The starting design was a nanobody modeled against an acylphosphatase from Sphingomonadales. Every structure and binding effect here was predicted by computation, and none was measured.

The target: MARRSRPGGPTARHLIIHGRVQGVFFRDWTVDTAASLGVSGWVRNLPDGTVEAHLEGELHNVDRMIAALHDGPPRAQVERIEQRDIAAERLSGFKRC

The starting nanobody: QWQLVESGGGLVQAGGSLRLSCTASGFTVRLPSMGWYRQTAGNEREWVAFITKDGKILYADSVEGRFTISRDNAKNTVYLQMNSLKPEDTAVYYCAALRRRPGLGGASFYWGQGTPVTVSS

Here is the predicted structure of the unmutated complex.
């Protein structure tokens, strides 16, 4: 899954992550992995059992982060990730919500 | 200590095929999630293909239908079969593995040294 890079600007994506993704330390894993990959944004659990995330950064870092999210922590089972392009909010750091 | 060694690169005519191999060592039981990236001079590494520890396969749009990633757990090796090669595929191809960091469980990427591929017209 790949996006063409934008000249000189950050990429932002909104994700809905489906599967066995709550109660498995997914949010904490995501925060740590985003820090490692240089991705800003946030992650939270939704009441319907999915995980919602906002990823922001250089295109290739965001692509790597999405690849990592398909893997997830050891007890997670990610079935699919819905994503859409969104406007960058110029966030710093990556937060658990 | 993890080690990733790429092989199989070389010079090939447009329309031709190459098979890249990435042999991993230092892993105890099974291969982590692994993938292929490529880099041309002056650019950042571009994602090509990825296979998760559970066998899910992902491709960049630019290679889907032409490249196939696969894994042989008995040989600790991930392959990239590259068919219908174009001059635009010329790059150094890097194997990468998703490495779990000690402690709190986040991940990062571990890289091989790369294998150059040149596609001539």
């Amino acid at each position: 899954m790949a996006r063409r890079s934008r000249p000189g600007g950050p990429t932002a994506r909104h994700l809905i992550i489906h599967g066995r993704v709550q109660g498995v330390f997914f949010r904490d894993w995501t925060v740590d992995t985003a820090a490692s990959l240089g991705v800003s944004g946030w992650v939270r659990n939704l009441p319907d059992g999915t995980v919602e995330a906002h990823l922001e950064g250089e295109l290739h870092n965001v692509d790597r982060m999405i690849a990592a999210l398909h893997d997830g922590p050891p007890r997670a089972q990610v079935e699919r990730i819905e994503q859409r392009d969104i406007a960058a909010e110029r966030l710093s750091g990556f937060k658990r919500c | 200590q993890w080690q990733l060694v790429e092989s199989g690169g070389g010079l090939v005519q447009a329309g031709g095929s190459l098979r890249l191999s990435c042999t991993a060592s230092g892993f105890t039981v099974r291969l982590p999630s692994m993938g292929w990236y490529r880099q041309t001079a002056g650019n950042e590494r571009e994602w090509v293909a990825f296979i998760t520890k559970d066998g899910k396969i992902l491709y960049a749009d630019s290679v889907e239908g032409r490249f196939t990633i696969s894994r042989d757990n008995a040989k600790n090796t991930v392959y990239l079969q590259m068919n219908s090669l174009k001059p635009e595929d010329t790059a150094v191809y890097y194997c990468a593995a998703l490495r779990r960091r000690p402690g709190l469980g986040g991940a990062s990427f571990y890289w091989g040294q790369g294998t150059p591929v040149t596609v001539s017209s």

Residues are numbered sequentially along each chain, without an antibody numbering scheme. The nanobody sat mainly against the target's helices. Its Ser33, Lys53 and Leu98, one from each CDR loop, converged on the target's Asp71, while CDR2 also covered target Ala67 and His70. CDR3 reached across to the target helix bearing Trp29, Asp32, Thr33 and Ser36, and the framework leaned on target His60 and Arg64. This design was our first lead.

## Variant 1: position 53

The modeled complex suggested that arginine in place of Lys53 left binding about unchanged. In CDR2, the lysine had rested against the target's Asp71 and formed a salt bridge with it. Arginine lost the packing but kept the bridge, and binder Lys56 gained a hydrogen bond to the backbone of target Val78. Either positive side chain apparently served, and the lead kept lysine.

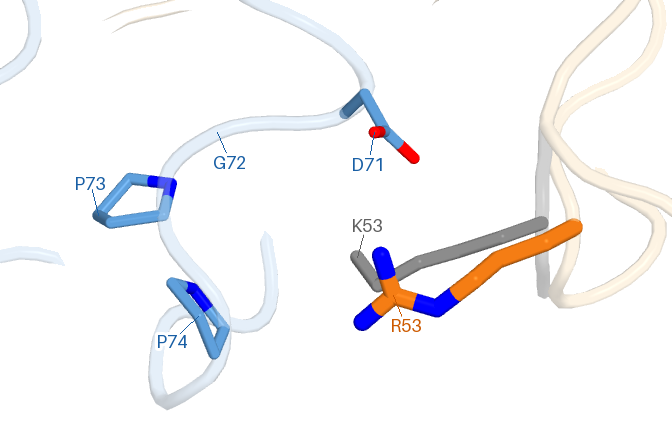
Arginine in place of Lys53 near target Asp71 and Pro73, with the old side chain gray, the new one orange and target residues blue. In every panel, a dashed line is a polar contact in that particular model; the text goes by what most predictions agree on, which may be fewer bonds.

## Variant 2: position 106

A note on alanine in place of Gly106: predicted binding went sharply down. This CDR3 glycine had only grazed the target's Trp29, Asp32 and Thr33, yet with one methyl group added, the nanobody could not be placed reliably. Those light contacts did not explain so large a loss.

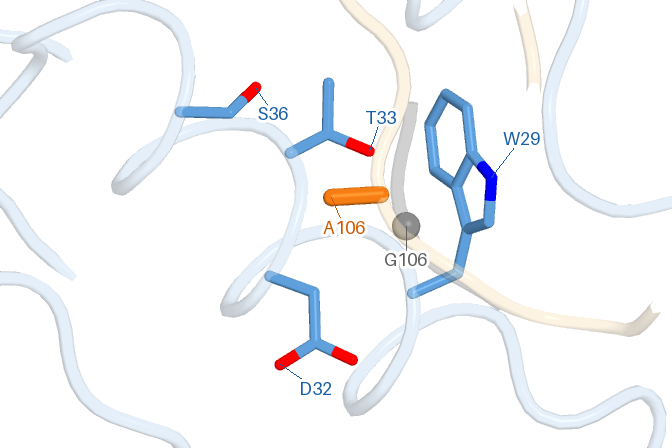
Alanine in place of Gly106, beside target Trp29, Asp32, Thr33 and Ser36.

## Variant 3: positions 58 and 59

Tyrosine in place of Leu58, with phenylalanine in place of Tyr59, seemed strongly unfavorable to predicted binding. The leucine had lain against target His70, while Tyr59 merely brushed target Met1. No dependable pose emerged. A ring at 58 may have crowded the histidine, but the two CDR2 edits were not separated.

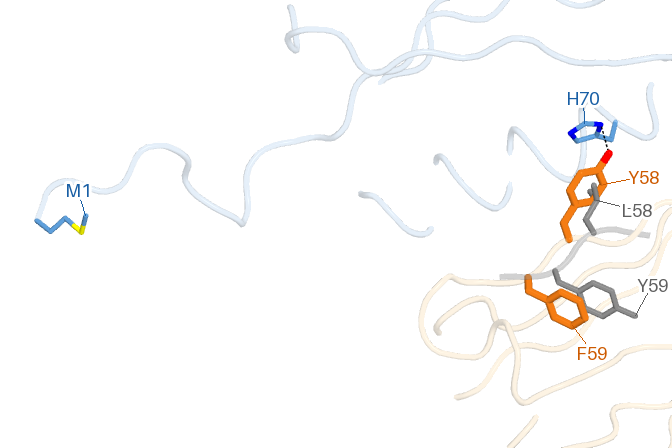
Tyrosine in place of Leu58 and phenylalanine in place of Tyr59, with target Met1 and His70.

## Variant 4: positions 100, 102 and 106

With glycine in place of Arg100, arginine in place of Pro102 and proline in place of Gly106, binding was expected to be far poorer. Of the three, only Arg100 had made firm contact, against target Pro74. Moving flexible glycine and rigid proline around could have reshaped CDR3, though the model was too uncertain to show it.

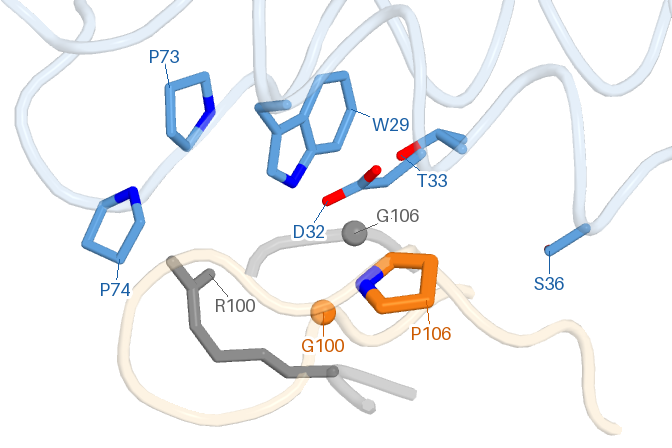
Proline in place of Gly106 and glycine in place of Arg100, with target Trp29, Asp32 and Pro74.

## Variant 5: positions 106, 108 and 109

Relative to the current lead, alanine in place of both Gly106 and Ser108, plus proline in place of Phe109, made a much poorer predicted binder. The phenylalanine had covered target Leu37 and Arg64, a span proline probably could not match. The pose was unreliable, however, and the edit at 106 had already done comparable harm alone.

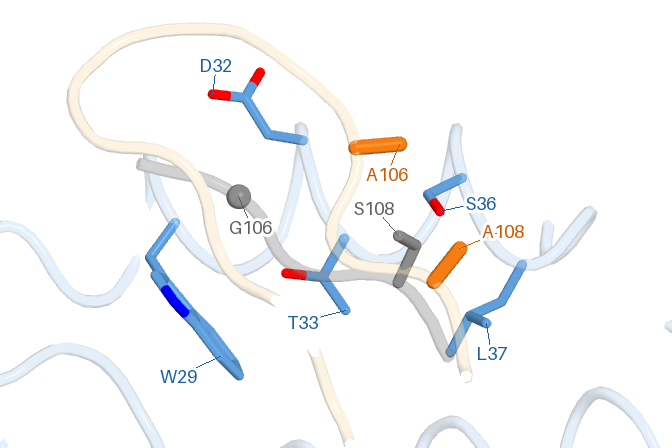
Alanine in place of Gly106 and Ser108, overlaid on the lead's pose near target Asp32, Ser36 and Leu37.

## Variant 6: positions 98 and 104

Modeling suggested that isoleucine in place of Leu98, with valine in place of Leu104, loosened binding greatly. Leu98 had nestled against target Ala68 and Asp71, while Leu104 skimmed target Asp32. Both replacements branch closer to the backbone, which may have strained the loop, but there was no trustworthy complex to inspect.

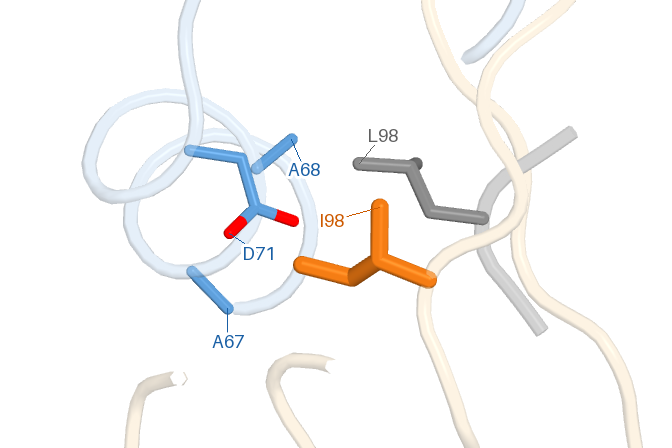
Isoleucine in place of Leu98, beside target Ala67, Ala68 and Asp71.

## Variant 7: position 98

As for glutamate in place of Leu98, predicted binding fell steeply. The nanobody found no settled position. A negative charge now replaced the hydrophobic side chain that had touched target Ala68 and Asp71, so repulsion from the aspartate and the cost of burying a carboxylate were plausible causes.

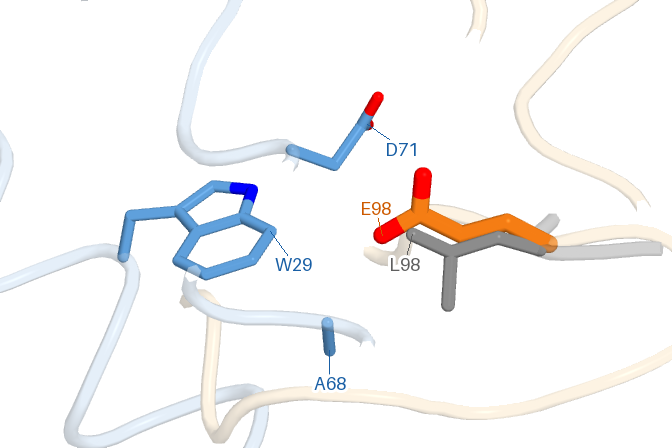
Glutamate in place of Leu98, overlaid on the lead's pose near target Trp29, Ala68 and Asp71.

## Variant 8: positions 101 and 109

Glutamate in place of both Arg101 and Phe109 appeared highly unfavorable to modeled binding. The arginine had donated a hydrogen bond to the backbone of target Asp32, and the phenylalanine had pressed on target Leu37 and Arg64. Glutamate suits neither role, although without a credible pose neither edit could be singled out.

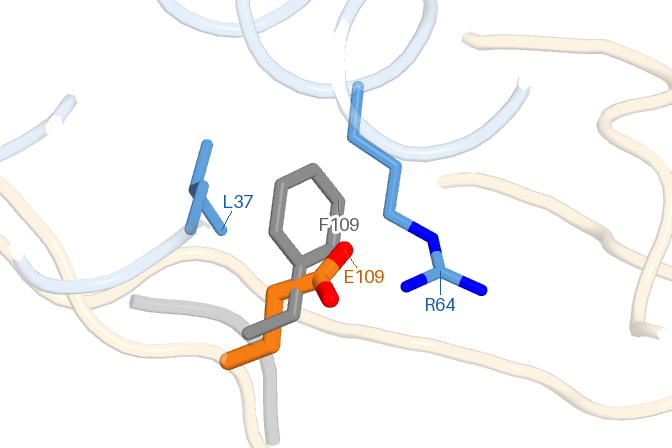
Glutamate in place of Phe109, overlaid on the lead's pose beside target Leu37 and Arg64.

## Variant 9: positions 50, 59 and 106

With tryptophan in place of Phe50, serine in place of Tyr59 and asparagine in place of Gly106, binding was predicted to be much poorer. Phe50 had sat on target Ala67, while the other two made glancing contacts. The larger ring may not have fitted, but the placement was too doubtful to tell.

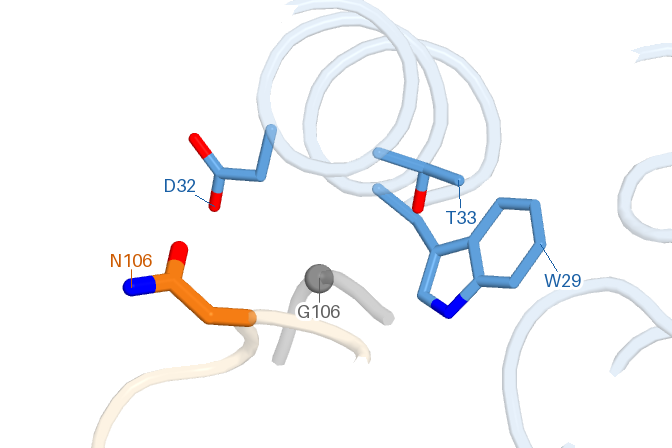
Asparagine in place of Gly106, overlaid on the lead's pose near target Trp29, Asp32 and Thr33.

## Variant 10: positions 52, 100 and 101

Against the current lead, valine in place of Thr52, threonine in place of Arg100 and phenylalanine in place of Arg101 gave a far weaker predicted binder. The original residues had met the target's His70, Pro74 and Asp32 backbone, respectively. No convincing pose remained, perhaps because two positive charges had gone from an area with acidic target residues.

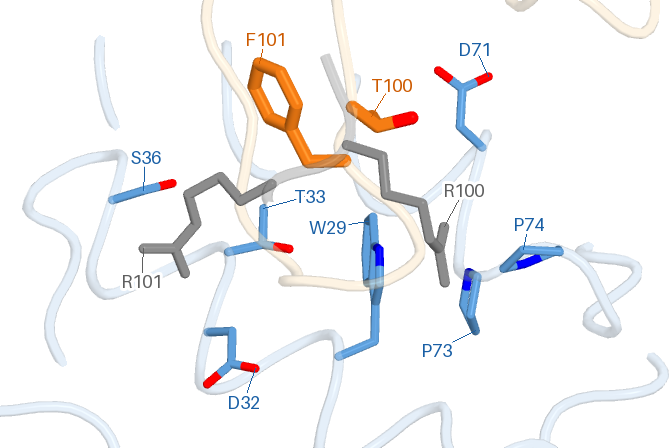
Threonine in place of Arg100 and phenylalanine in place of Arg101, with target Asp32, Asp71 and Pro74.

## Variant 11: positions 54 and 108

The model suggested that threonine in place of both Asp54 and Ser108 loosened binding. Asp54 had no steady partner, and Ser108 scarcely reached target Ser36, so the contacts explained neither the loss nor the uncertain pose. The starting design was still the current lead.

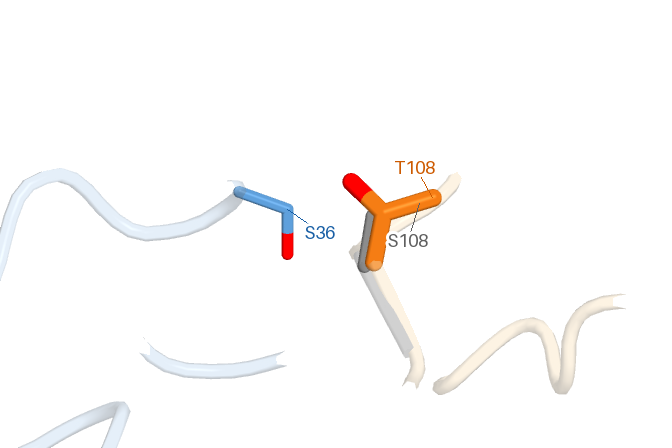
Threonine in place of Ser108, beside target Ser36.

## Variant 12: positions 104 and 106

A note on threonine in place of Leu104, together with alanine in place of Gly106: predicted binding went up. The alanine now packed against target Asp32, which the threonine, like the leucine before it, only brushed. Recall that the same alanine had fared badly alone. A smaller, polar residue at 104 may have let the loop accommodate it. Both edits were carried forward.

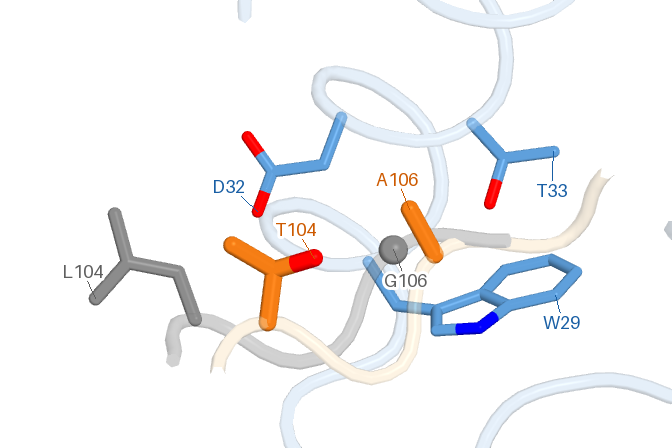
Alanine in place of Gly106 and threonine in place of Leu104, with target Trp29, Asp32 and Thr33.

## Variant 13: positions 98, 100 and 105

Histidine in place of Leu98, threonine in place of Arg100 and aspartate in place of Gly105 seemed very unfavorable to computed binding. In the current lead, Leu98 touched target Ala68 and Asp71, while Arg100 formed a salt bridge with that aspartate and hydrogen-bonded to the backbone of target Gly72. The Gly105 backbone bonded to target Trp29. Any of these contacts could have suffered, as no reliable pose survived.

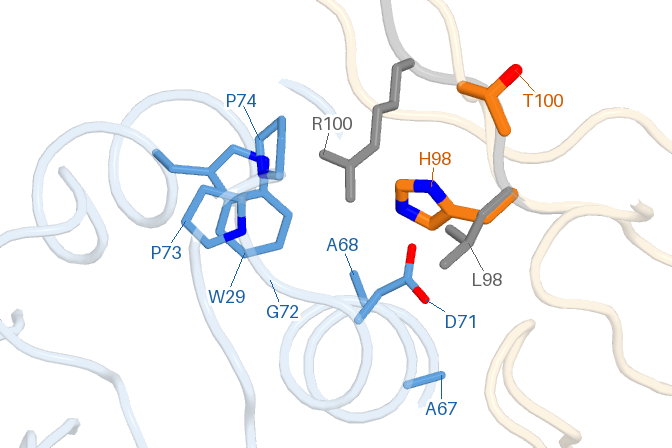
Histidine in place of Leu98 and threonine in place of Arg100, overlaid on the lead's pose near target Ala68, Asp71 and Gly72.

## Variant 14: positions 33, 58 and 109

With asparagine in place of Ser33, tyrosine in place of Leu58 and glutamine in place of Phe109, binding was expected to be far poorer. This put at risk a hydrogen bond to target Asp71 and packing against target His70, Leu37 and Arg64. The complex was poorly defined, leaving each edit's share unknown.

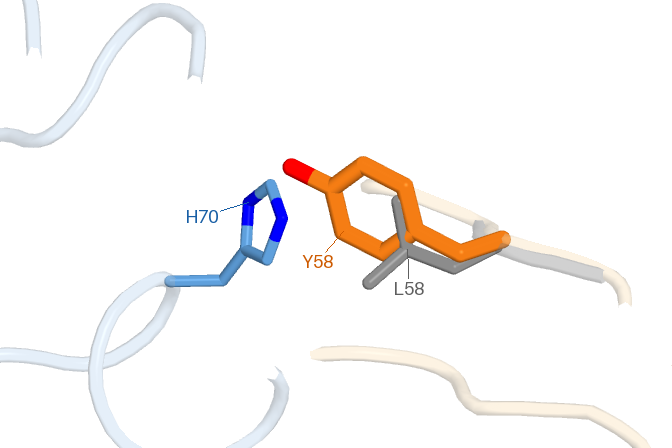
Tyrosine in place of Leu58, overlaid on the lead's pose beside target His70.

## Variant 15: position 100

Relative to the current lead, histidine in place of Arg100 made a much better predicted binder. Arginine's salt bridge to target Asp71 and its bond to target Gly72 gave way to a hydrogen bond and close packing with Asp71. Elsewhere, binder Thr52 settled against target His70, and binder Glu44 no longer sat near the like charge of target Glu58. The compact ring may have seated this design more comfortably, and it was carried forward.

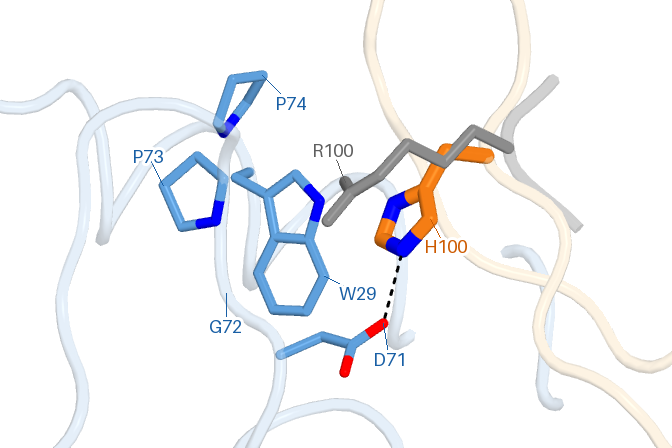
Histidine in place of Arg100, with target Trp29 and Asp71 through Pro74.

## Variant 16: positions 107 and 108

The modeled complex suggested that glycine in place of Ala107, with glutamate in place of Ser108, greatly loosened binding. Position 107 kept its backbone hydrogen bonds to target Thr33 and Ser36, and 108 remained peripheral. However, binder Thr52 and His100 lost their packing against target His70 and Asp71, respectively, hinting at a shift across the interface.

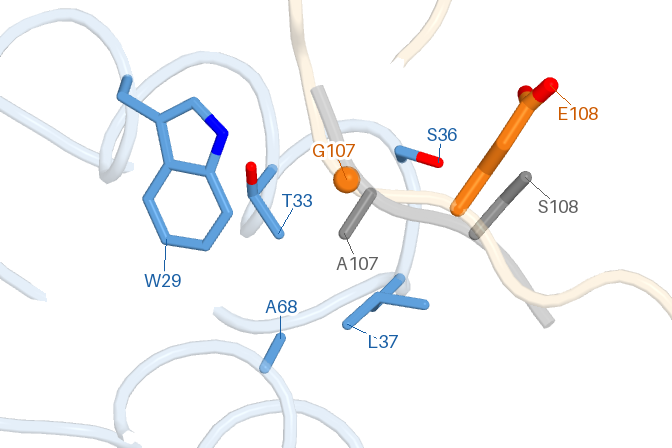
Glycine in place of Ala107 and glutamate in place of Ser108, near target Thr33, Ser36 and Leu37.

## Variant 17: position 53

As for arginine in place of Lys53, now in the current lead, predicted binding stayed about level. Here lysine only grazed target Asp71, whereas arginine rested against it. That added contact apparently counted for little, and lysine stayed.

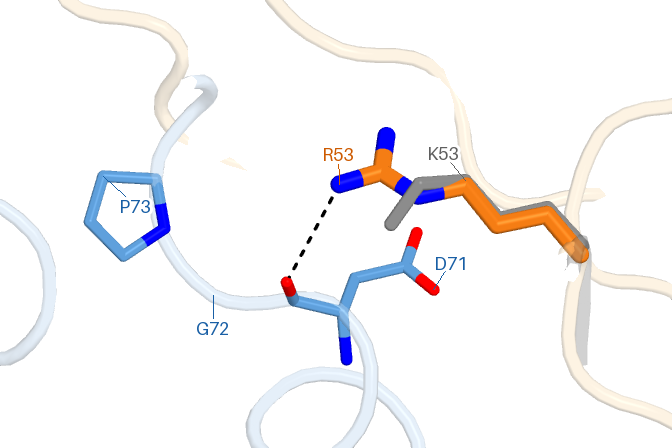
Arginine in place of Lys53, beside target Asp71, Gly72 and Pro73.

## Variant 18: position 105

Leucine in place of Gly105 seemed strongly unfavorable to predicted binding. The backbone hydrogen bond to target Trp29 survived, and binder Lys56 gained one to target His70. But binder His100 lost both its hydrogen bond and its packing with target Asp71, suggesting that the added bulk had displaced another part of CDR3.

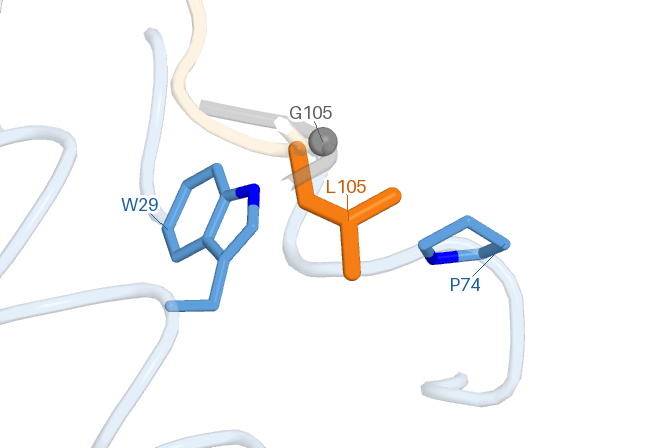
Leucine in place of Gly105, with target Trp29 and Pro74.

## Variant 19: positions 32, 53 and 100

With histidine in place of Pro32 and arginine in place of both Lys53 and His100, binding was predicted to be better. Where lysine had hardly reached the target, Arg53 formed a salt bridge with target Asp71 and hydrogen bonds to the backbones of Asp71, Pro73 and Ala76. Arg100 exchanged histidine's contacts for its own bridge to that aspartate, a bond to the target's Gly72 backbone, and packing against its Pro73 and Pro74.

Binder Ser33 and Ala106 gained packing on target Asp71 and Thr33, respectively, and binder Thr104 hydrogen-bonded to target Asp32. The binder's position 32 had no steady contact before or after, so any role was probably indirect. No single edit could take the credit, and all three were kept.

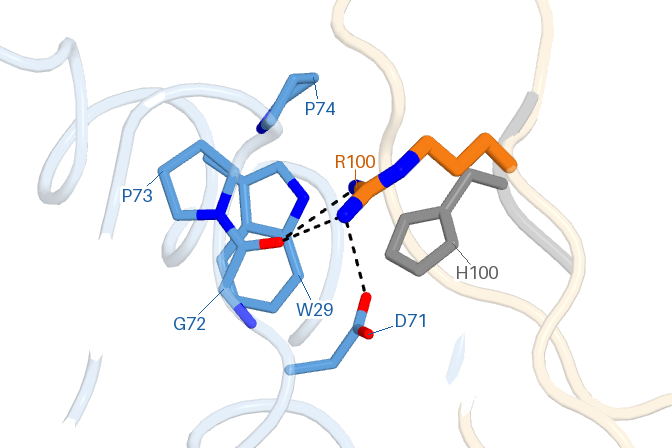
Arginine in place of His100, with target Trp29 and Asp71 through Pro74.

That variant was the best overall, with a confidently modeled interface and far better predicted binding than the start. It differed from the start by His32, Arg53, Thr104 and Ala106.

Its sequence: QWQLVESGGGLVQAGGSLRLSCTASGFTVRLHSMGWYRQTAGNEREWVAFITRDGKILYADSVEGRFTISRDNAKNTVYLQMNSLKPEDTAVYYCAALRRRPGTGAASFYWGQGTPVTVSS

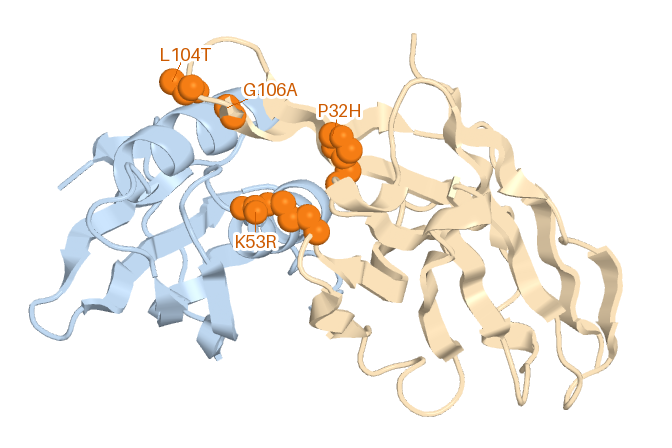
The final complex, with the target pale blue, the binder pale orange and side chains that differ from the start as orange spheres.

So what did this target want? The predictions favored surrounding its Asp71 with a small hydrogen-bonding serine at binder position 33, hydrophobic leucine at 98, a positive side chain at 53, and arginine or histidine at 100, depending on the accompanying residues. Along the target helix from Trp29 to Ser36, they favored small binder residues: threonine at 104 paired with alanine at 106, and Gly105 and Ala107 bonding through their backbones. The best models also retained binder Phe50 on target Ala67, Thr52, Lys56 and Leu58 around target His70, and aromatic Phe109 and Trp111 against target Arg64.

The predictions argued most directly against an acid at binder position 98, bulk at 105, and alanine at 106 while leucine remained at 104. Replacing Phe109 or enlarging Leu58 also looked unpromising, though those edits were only ever tried alongside others.